# Nanobody design against an Oxalobacteraceae flagellar synthesis protein

Target, a flagellar synthesis protein from Oxalobacteraceae (possibly a single domain): MDSHEVLSLYESVADITRQMLDAARVGNWEQLAELESRCSTQVAMIKDGEPSAAMTGVVRERKVKIIRKILEDDRQIRDITEPWMARLTTIMNNASNDRNAAQTNPTS

Starting nanobody, numbered sequentially along the chain: EVQLVESGGGLVQAGGSLRLSCVASGITADVDAMAWYRQPPGNERDWVATIIPRYLNYADSVKGRFTVSRDNAKNTLYLQMNSLEPEDTATYYCWDLLTEIWGQGTLVTVSS

All structures and binding effects described here are computed predictions, not measurements.

## Step 1: N to S at position 57, L to P at position 97

Against the starting design, which is the current lead, this pair of replacements is predicted to be strongly deleterious. In the lead, N57 in CDR2 hydrogen-bonds to the backbone of target I46, and L97 in CDR3 rests against target I67. The variant yields no reliable pose. Serine's shorter reach or proline's rigid backbone could be responsible.

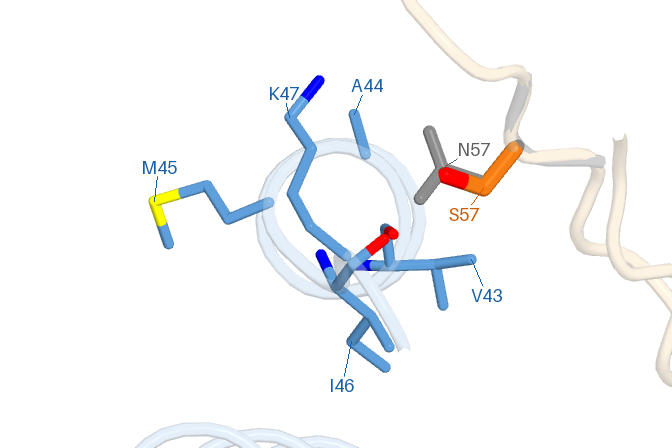
N to S at position 57, overlaid on the earlier pose near target I46, with the old side chain gray, the new one orange and target residues blue. These views use one predicted model apiece and draw its polar contacts as dashes; the text follows the consensus of the predictions, so the two can differ.

## Step 2: L to D at position 98

Aspartate at this CDR3 position is predicted to be highly deleterious. L98 lies against target R68 and L71, while the variant cannot be placed with confidence. In this sequence, a charged group apparently fails to make up for the lost nonpolar packing.

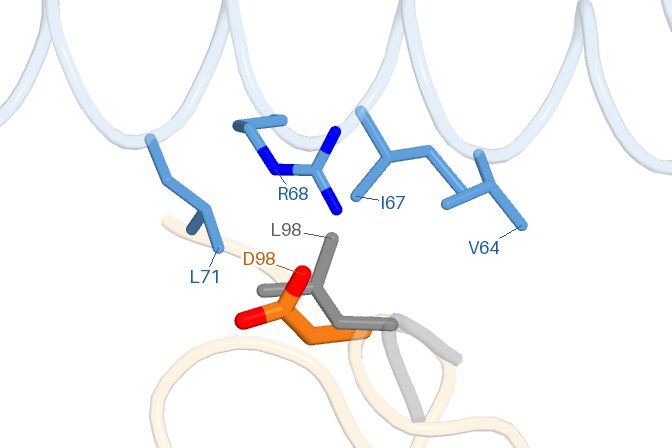
L to D at position 98, overlaid on the earlier pose near target R68 and L71.

## Step 3: E to D at position 100

Shortening this CDR3 acid is predicted to be neutral, so the lead stands. D100 keeps the salt bridge that E100 makes with target R60 and also packs against it. The pose moves, and binder D32 trades its salt bridge with target R78 for contact with L71.

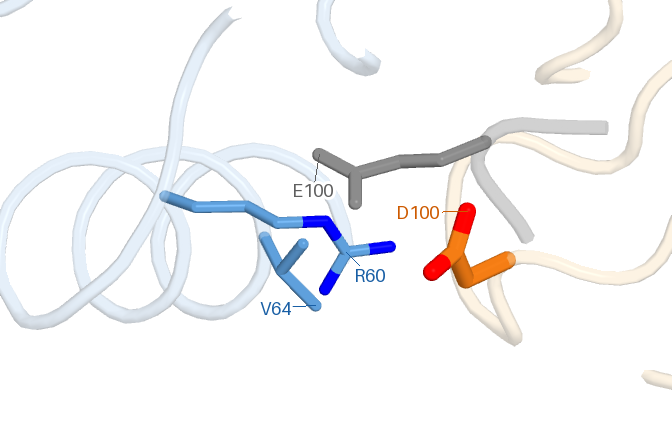
E to D at position 100, with target R60 and V64.

## Step 4: Y to F at position 55

This CDR2 replacement is predicted to be beneficial and becomes the current lead. Y55 sits against target C39, S40 and V43; F55 keeps all three and adds E36. The hydroxyl has no evident hydrogen-bond partner on the target, so a purely nonpolar ring probably suits this helical surface better.

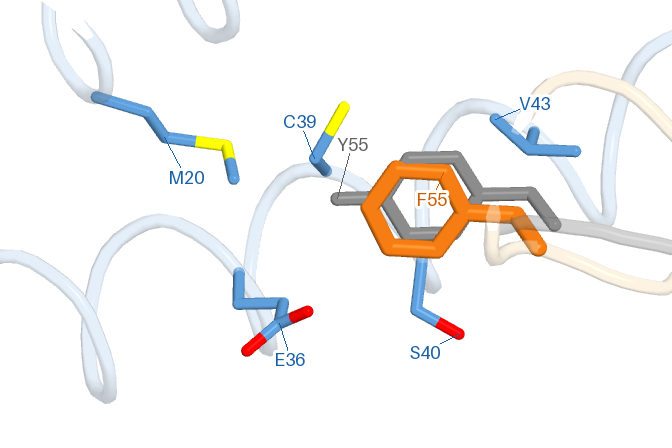
Y to F at position 55, with target E36, C39, S40 and V43.

## Step 5: R to D at position 54

Reversing this CDR2 charge is predicted to be severely deleterious. Although R54 lies near the like-charged target R78, it forms salt bridges with E36 and D74. D54 loses both and puts a negative charge beside D74, likely turning attraction into repulsion.

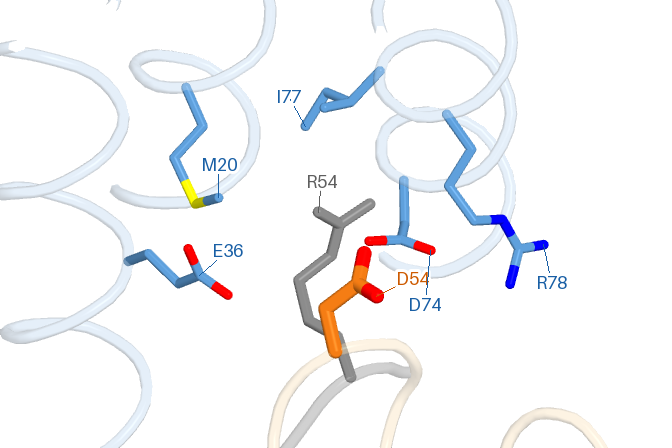
R to D at position 54, with target E36, D74 and R78.

## Step 6: R to F at position 54

Phenylalanine here is also predicted to be strongly deleterious, and no dependable pose emerges. A ring offers bulk but cannot pair with target E36 and D74, which suggests that the position needs its positive charge.

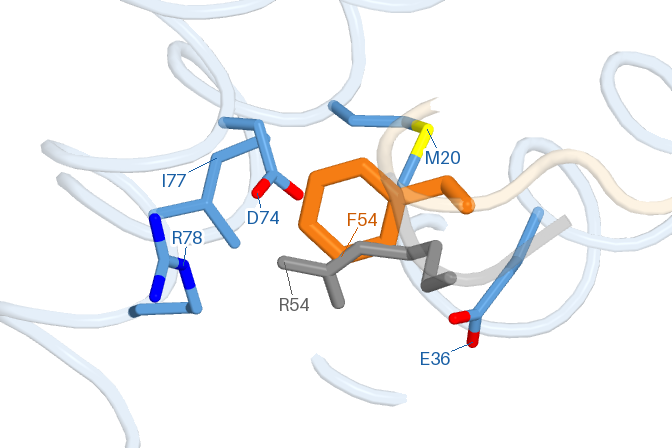
R to F at position 54, overlaid on the earlier pose near target E36 and D74.

## Step 7: W to Q at position 95

The effect of this CDR3 replacement is predicted to be neutral, and it is not kept. W95 touches target D48, whereas Q95 finds no consistent partner. The pose shifts and framework Y37 loses its hydrogen bond and packing with target G49, so these loop contacts appear dispensable.

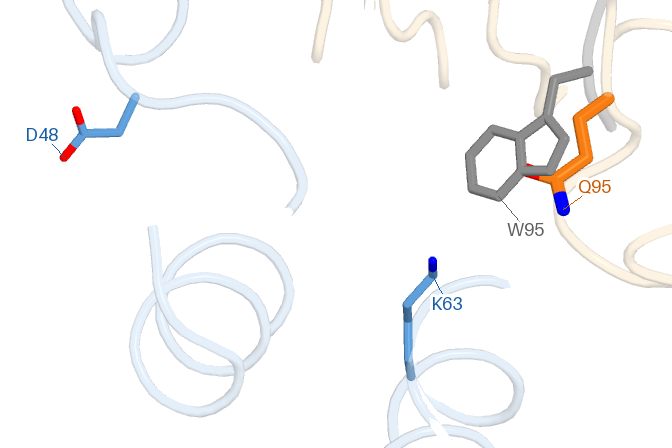
W to Q at position 95, with target D48 and K63.

## Step 8: D to M at position 32, L to V at position 97

Together these replacements are predicted to be deleterious. D32 in CDR1 only grazes target L71 and R78, and M32 makes no lasting contact. V97 meets target I67 just as L97 does, while binder R54 moves its packing from target E36 to M20. These modest differences do not clearly explain the loss.

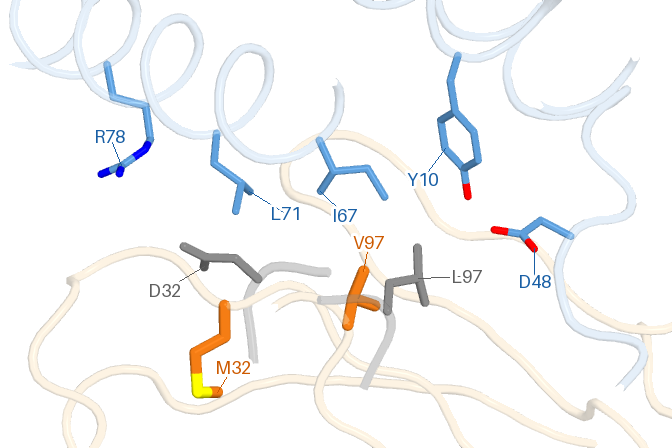
L to V at position 97 and D to M at position 32, with target I67, L71 and R78.

## Step 9: P to A at position 53, L to I at position 98

This combination is predicted to be strongly beneficial and takes over as the current lead. In CDR2, A53 keeps proline's contact with target D74 but releases L71. In CDR3, I98 lies on target V64 and I67, where leucine touched I67, R68 and L71.

Binder R54 also gains packing with target M20 and D74, though L97 leaves I67. A smaller, less constrained neighbor may let R54 settle, and isoleucine may fit the nonpolar helix face better, but neither replacement is tested alone.

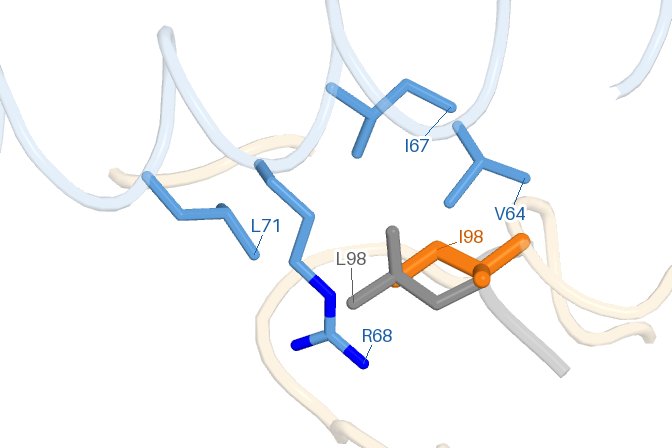
L to I at position 98, with target V64, I67, R68 and L71.

## Step 10: L to D at position 97, I to D at position 98

The two aspartates are predicted to be neutral overall and are not carried forward. In the lead, L97 touches target Y10 and makes a backbone hydrogen bond to K63, while I98 covers V64 and I67. In a shifted pose, D97 pairs with target K63 and D98 with R68.

These salt bridges seem to offset the lost packing. Given step 2, tolerance of D98 apparently depends on the surrounding sequence.

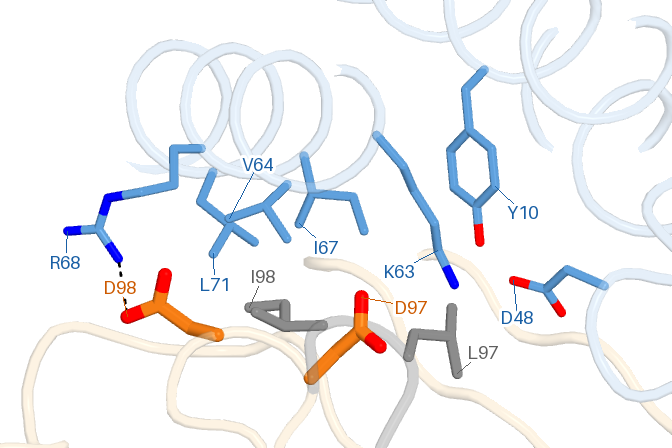
L to D at position 97 and I to D at position 98, with target Y10, K63, V64, I67 and R68.

## Step 11: D to R at position 32, A to K at position 53

Introducing both basic residues is predicted to be highly deleterious. R32 keeps aspartate's contact with target L71, hydrogen-bonds to its backbone and forms a salt bridge with D74, but sits near the positive R78. K53 retains alanine's contact with D74, reaches I70 and hydrogen-bonds to T17.

Binder R54, however, loses its salt bridge with target D74 and its packing on M20 and D74. The newcomers plausibly crowd it out.

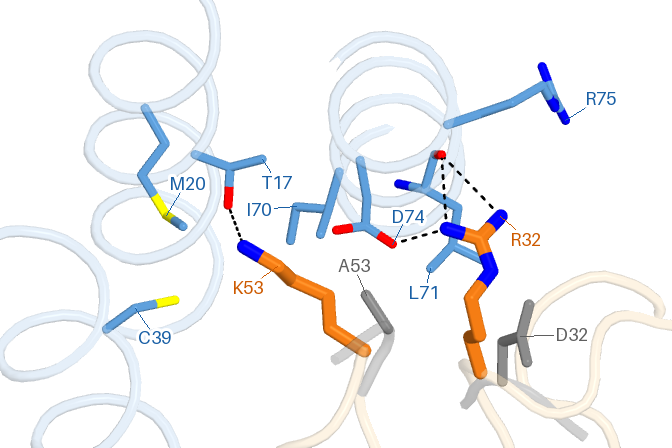
A to K at position 53 and D to R at position 32, with target T17, I70, L71 and D74.

## Step 12: D to S at position 30

Serine at this CDR1 position is predicted to be neutral, leaving the lead unchanged. D30 only brushes target L71, and S30 has no persistent contact. The pose adjusts, with binder A33 picking up L71, so position 30 seems peripheral.

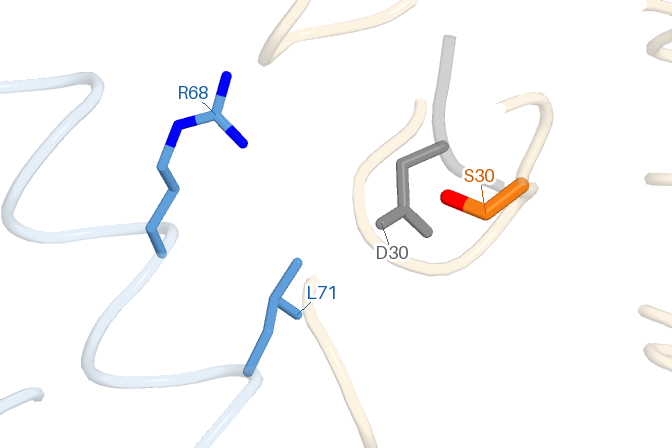
D to S at position 30, with target R68 and L71.

## Step 13: I to P at position 52

This CDR2 replacement is predicted to be severely deleterious. I52 packs against target V43 in the lead, but the variant has no trustworthy pose. Proline may both remove that packing and distort the loop carrying R54 and F55.

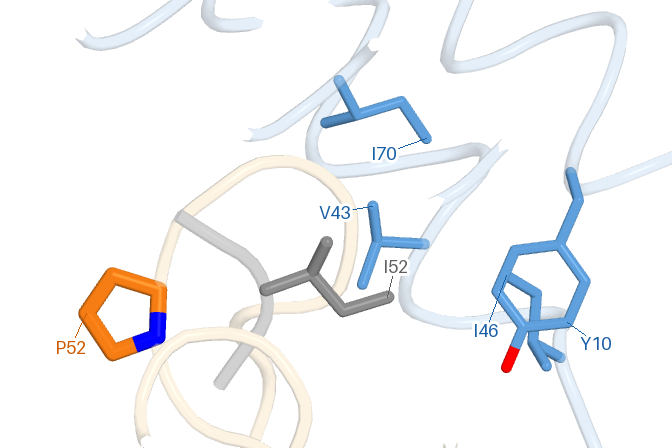
I to P at position 52, overlaid on the earlier pose near target Y10 and V43.

## Step 14: I to G at position 52

Glycine, too, is predicted to be strongly deleterious, again without a reliable pose. It leaves no side chain to meet target V43. Since both a rigid and a flexible residue fare poorly, isoleucine's nonpolar bulk probably matters, for the contact or for the loop's shape.

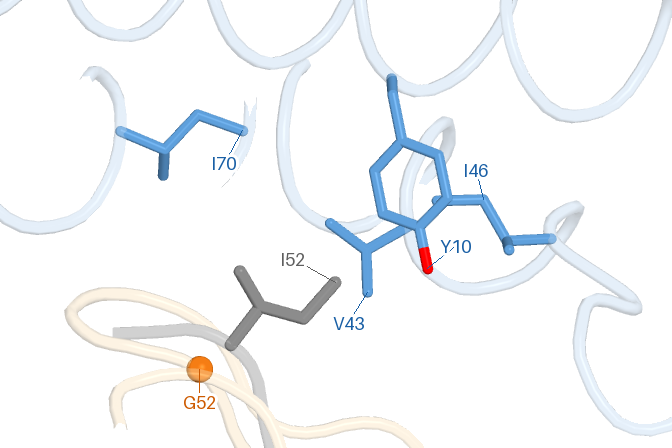
I to G at position 52, overlaid on the earlier pose near target Y10 and V43.

## Step 15: L to R at position 97

Arginine here is predicted to be beneficial, and the variant becomes the current lead. R97 preserves leucine's packing on target Y10 and its backbone hydrogen bond to K63. It adds a hydrogen bond to Y10, a salt bridge with E50 and contact with I67. Its long stem likely serves the nonpolar surface while its charged tip reaches polar partners.

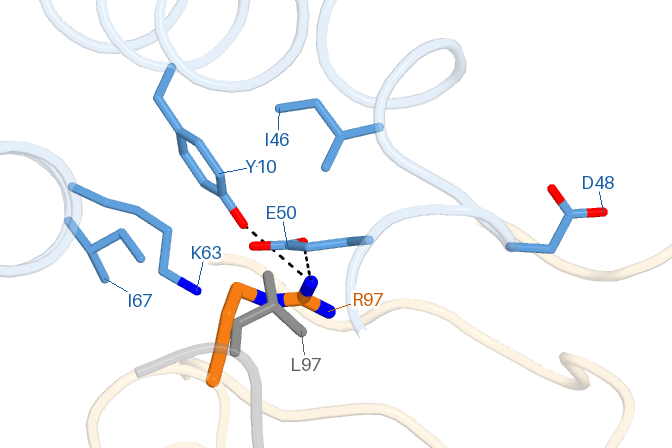
L to R at position 97, with target Y10, E50, K63 and I67.

## Step 16: D to N at position 32

Removing this CDR1 charge is predicted to be neutral, so D32 stays. Its salt bridge with target R78 gives way to a faint contact between N32 and L71, and binder R97 loses packing on target Y10 and I67. The bridge seems to contribute little.

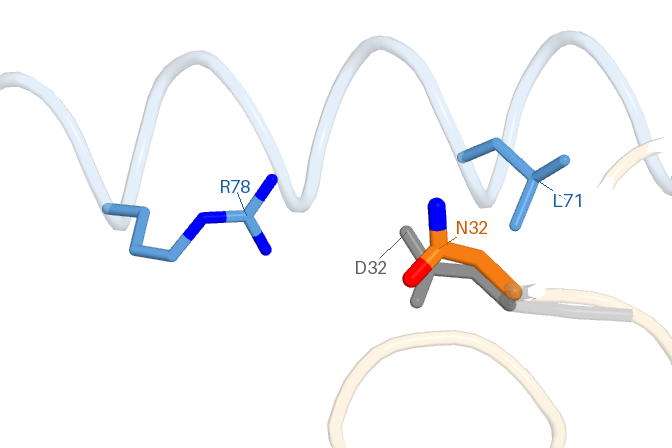
D to N at position 32, with target L71 and R78.

## Step 17: A to R at position 53, E to W at position 100

The pair is predicted to be highly deleterious. R53 extends alanine's contact with target D74 into a salt bridge, and both packs on L71 and hydrogen-bonds to its backbone. W100 lies against target P51, M55 and R60 but gives up glutamate's salt bridges with R60 and K63.

The pose shifts, and binder R54 loses packing on target M20, E36 and D74. Crowding of R54 and the lost charge pairs are both plausible causes.

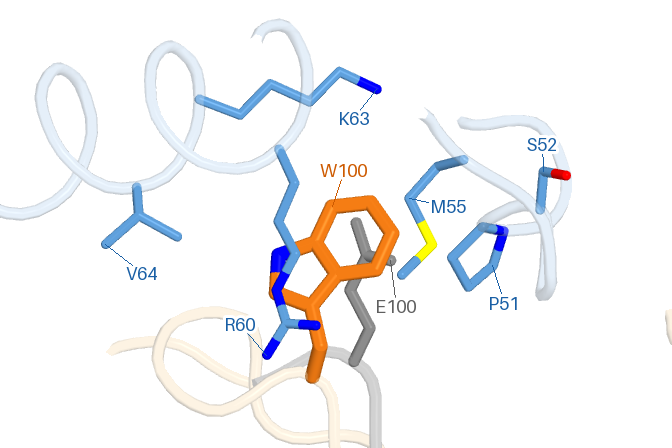
E to W at position 100, with target P51, M55, R60 and K63.

## Final design

The best design overall comes from step 15. It carries A53, F55, R97 and I98, has a confidently modelled interface and is predicted to bind far better than the start.

Final sequence: EVQLVESGGGLVQAGGSLRLSCVASGITADVDAMAWYRQPPGNERDWVATIIARFLNYADSVKGRFTVSRDNAKNTLYLQMNSLEPEDTATYYCWDRITEIWGQGTLVTVSS

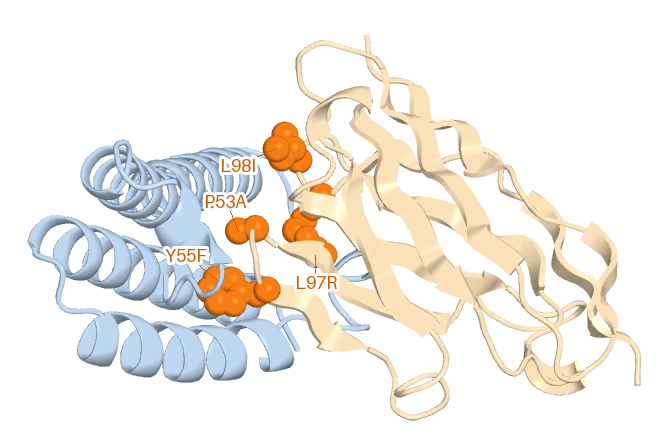
The final complex, with the target pale blue, the binder pale orange and side chains that differ from the start as orange spheres.

## What the predictions favor against this target

In CDR2, the predictions favor arginine at position 54, bridging target E36 and D74, and phenylalanine at 55, covering target M20, C39, S40 and V43. Position 52 appears to need a bulky nonpolar side chain near target Y10 and V43. Position 53 does best with alanine, though that gain is inseparable from the one at 98.

In CDR3, they favor arginine at 97, reaching target Y10, E50 and I67, and isoleucine at 98, on the helix bearing target I67. An acid at 100 complements target R60 and K63, with either length tolerated where tested. Binder positions 30, 32 and 95 accept the single polar replacements tried.

The predictions argue against an acid or phenylalanine at 54, proline or glycine at 52, and aspartate introduced alone at 98. Long basic residues at 53 and proline at 97 are also suspect, although they appear only in paired replacements. New contacts seem to be a poor trade when they disturb R54.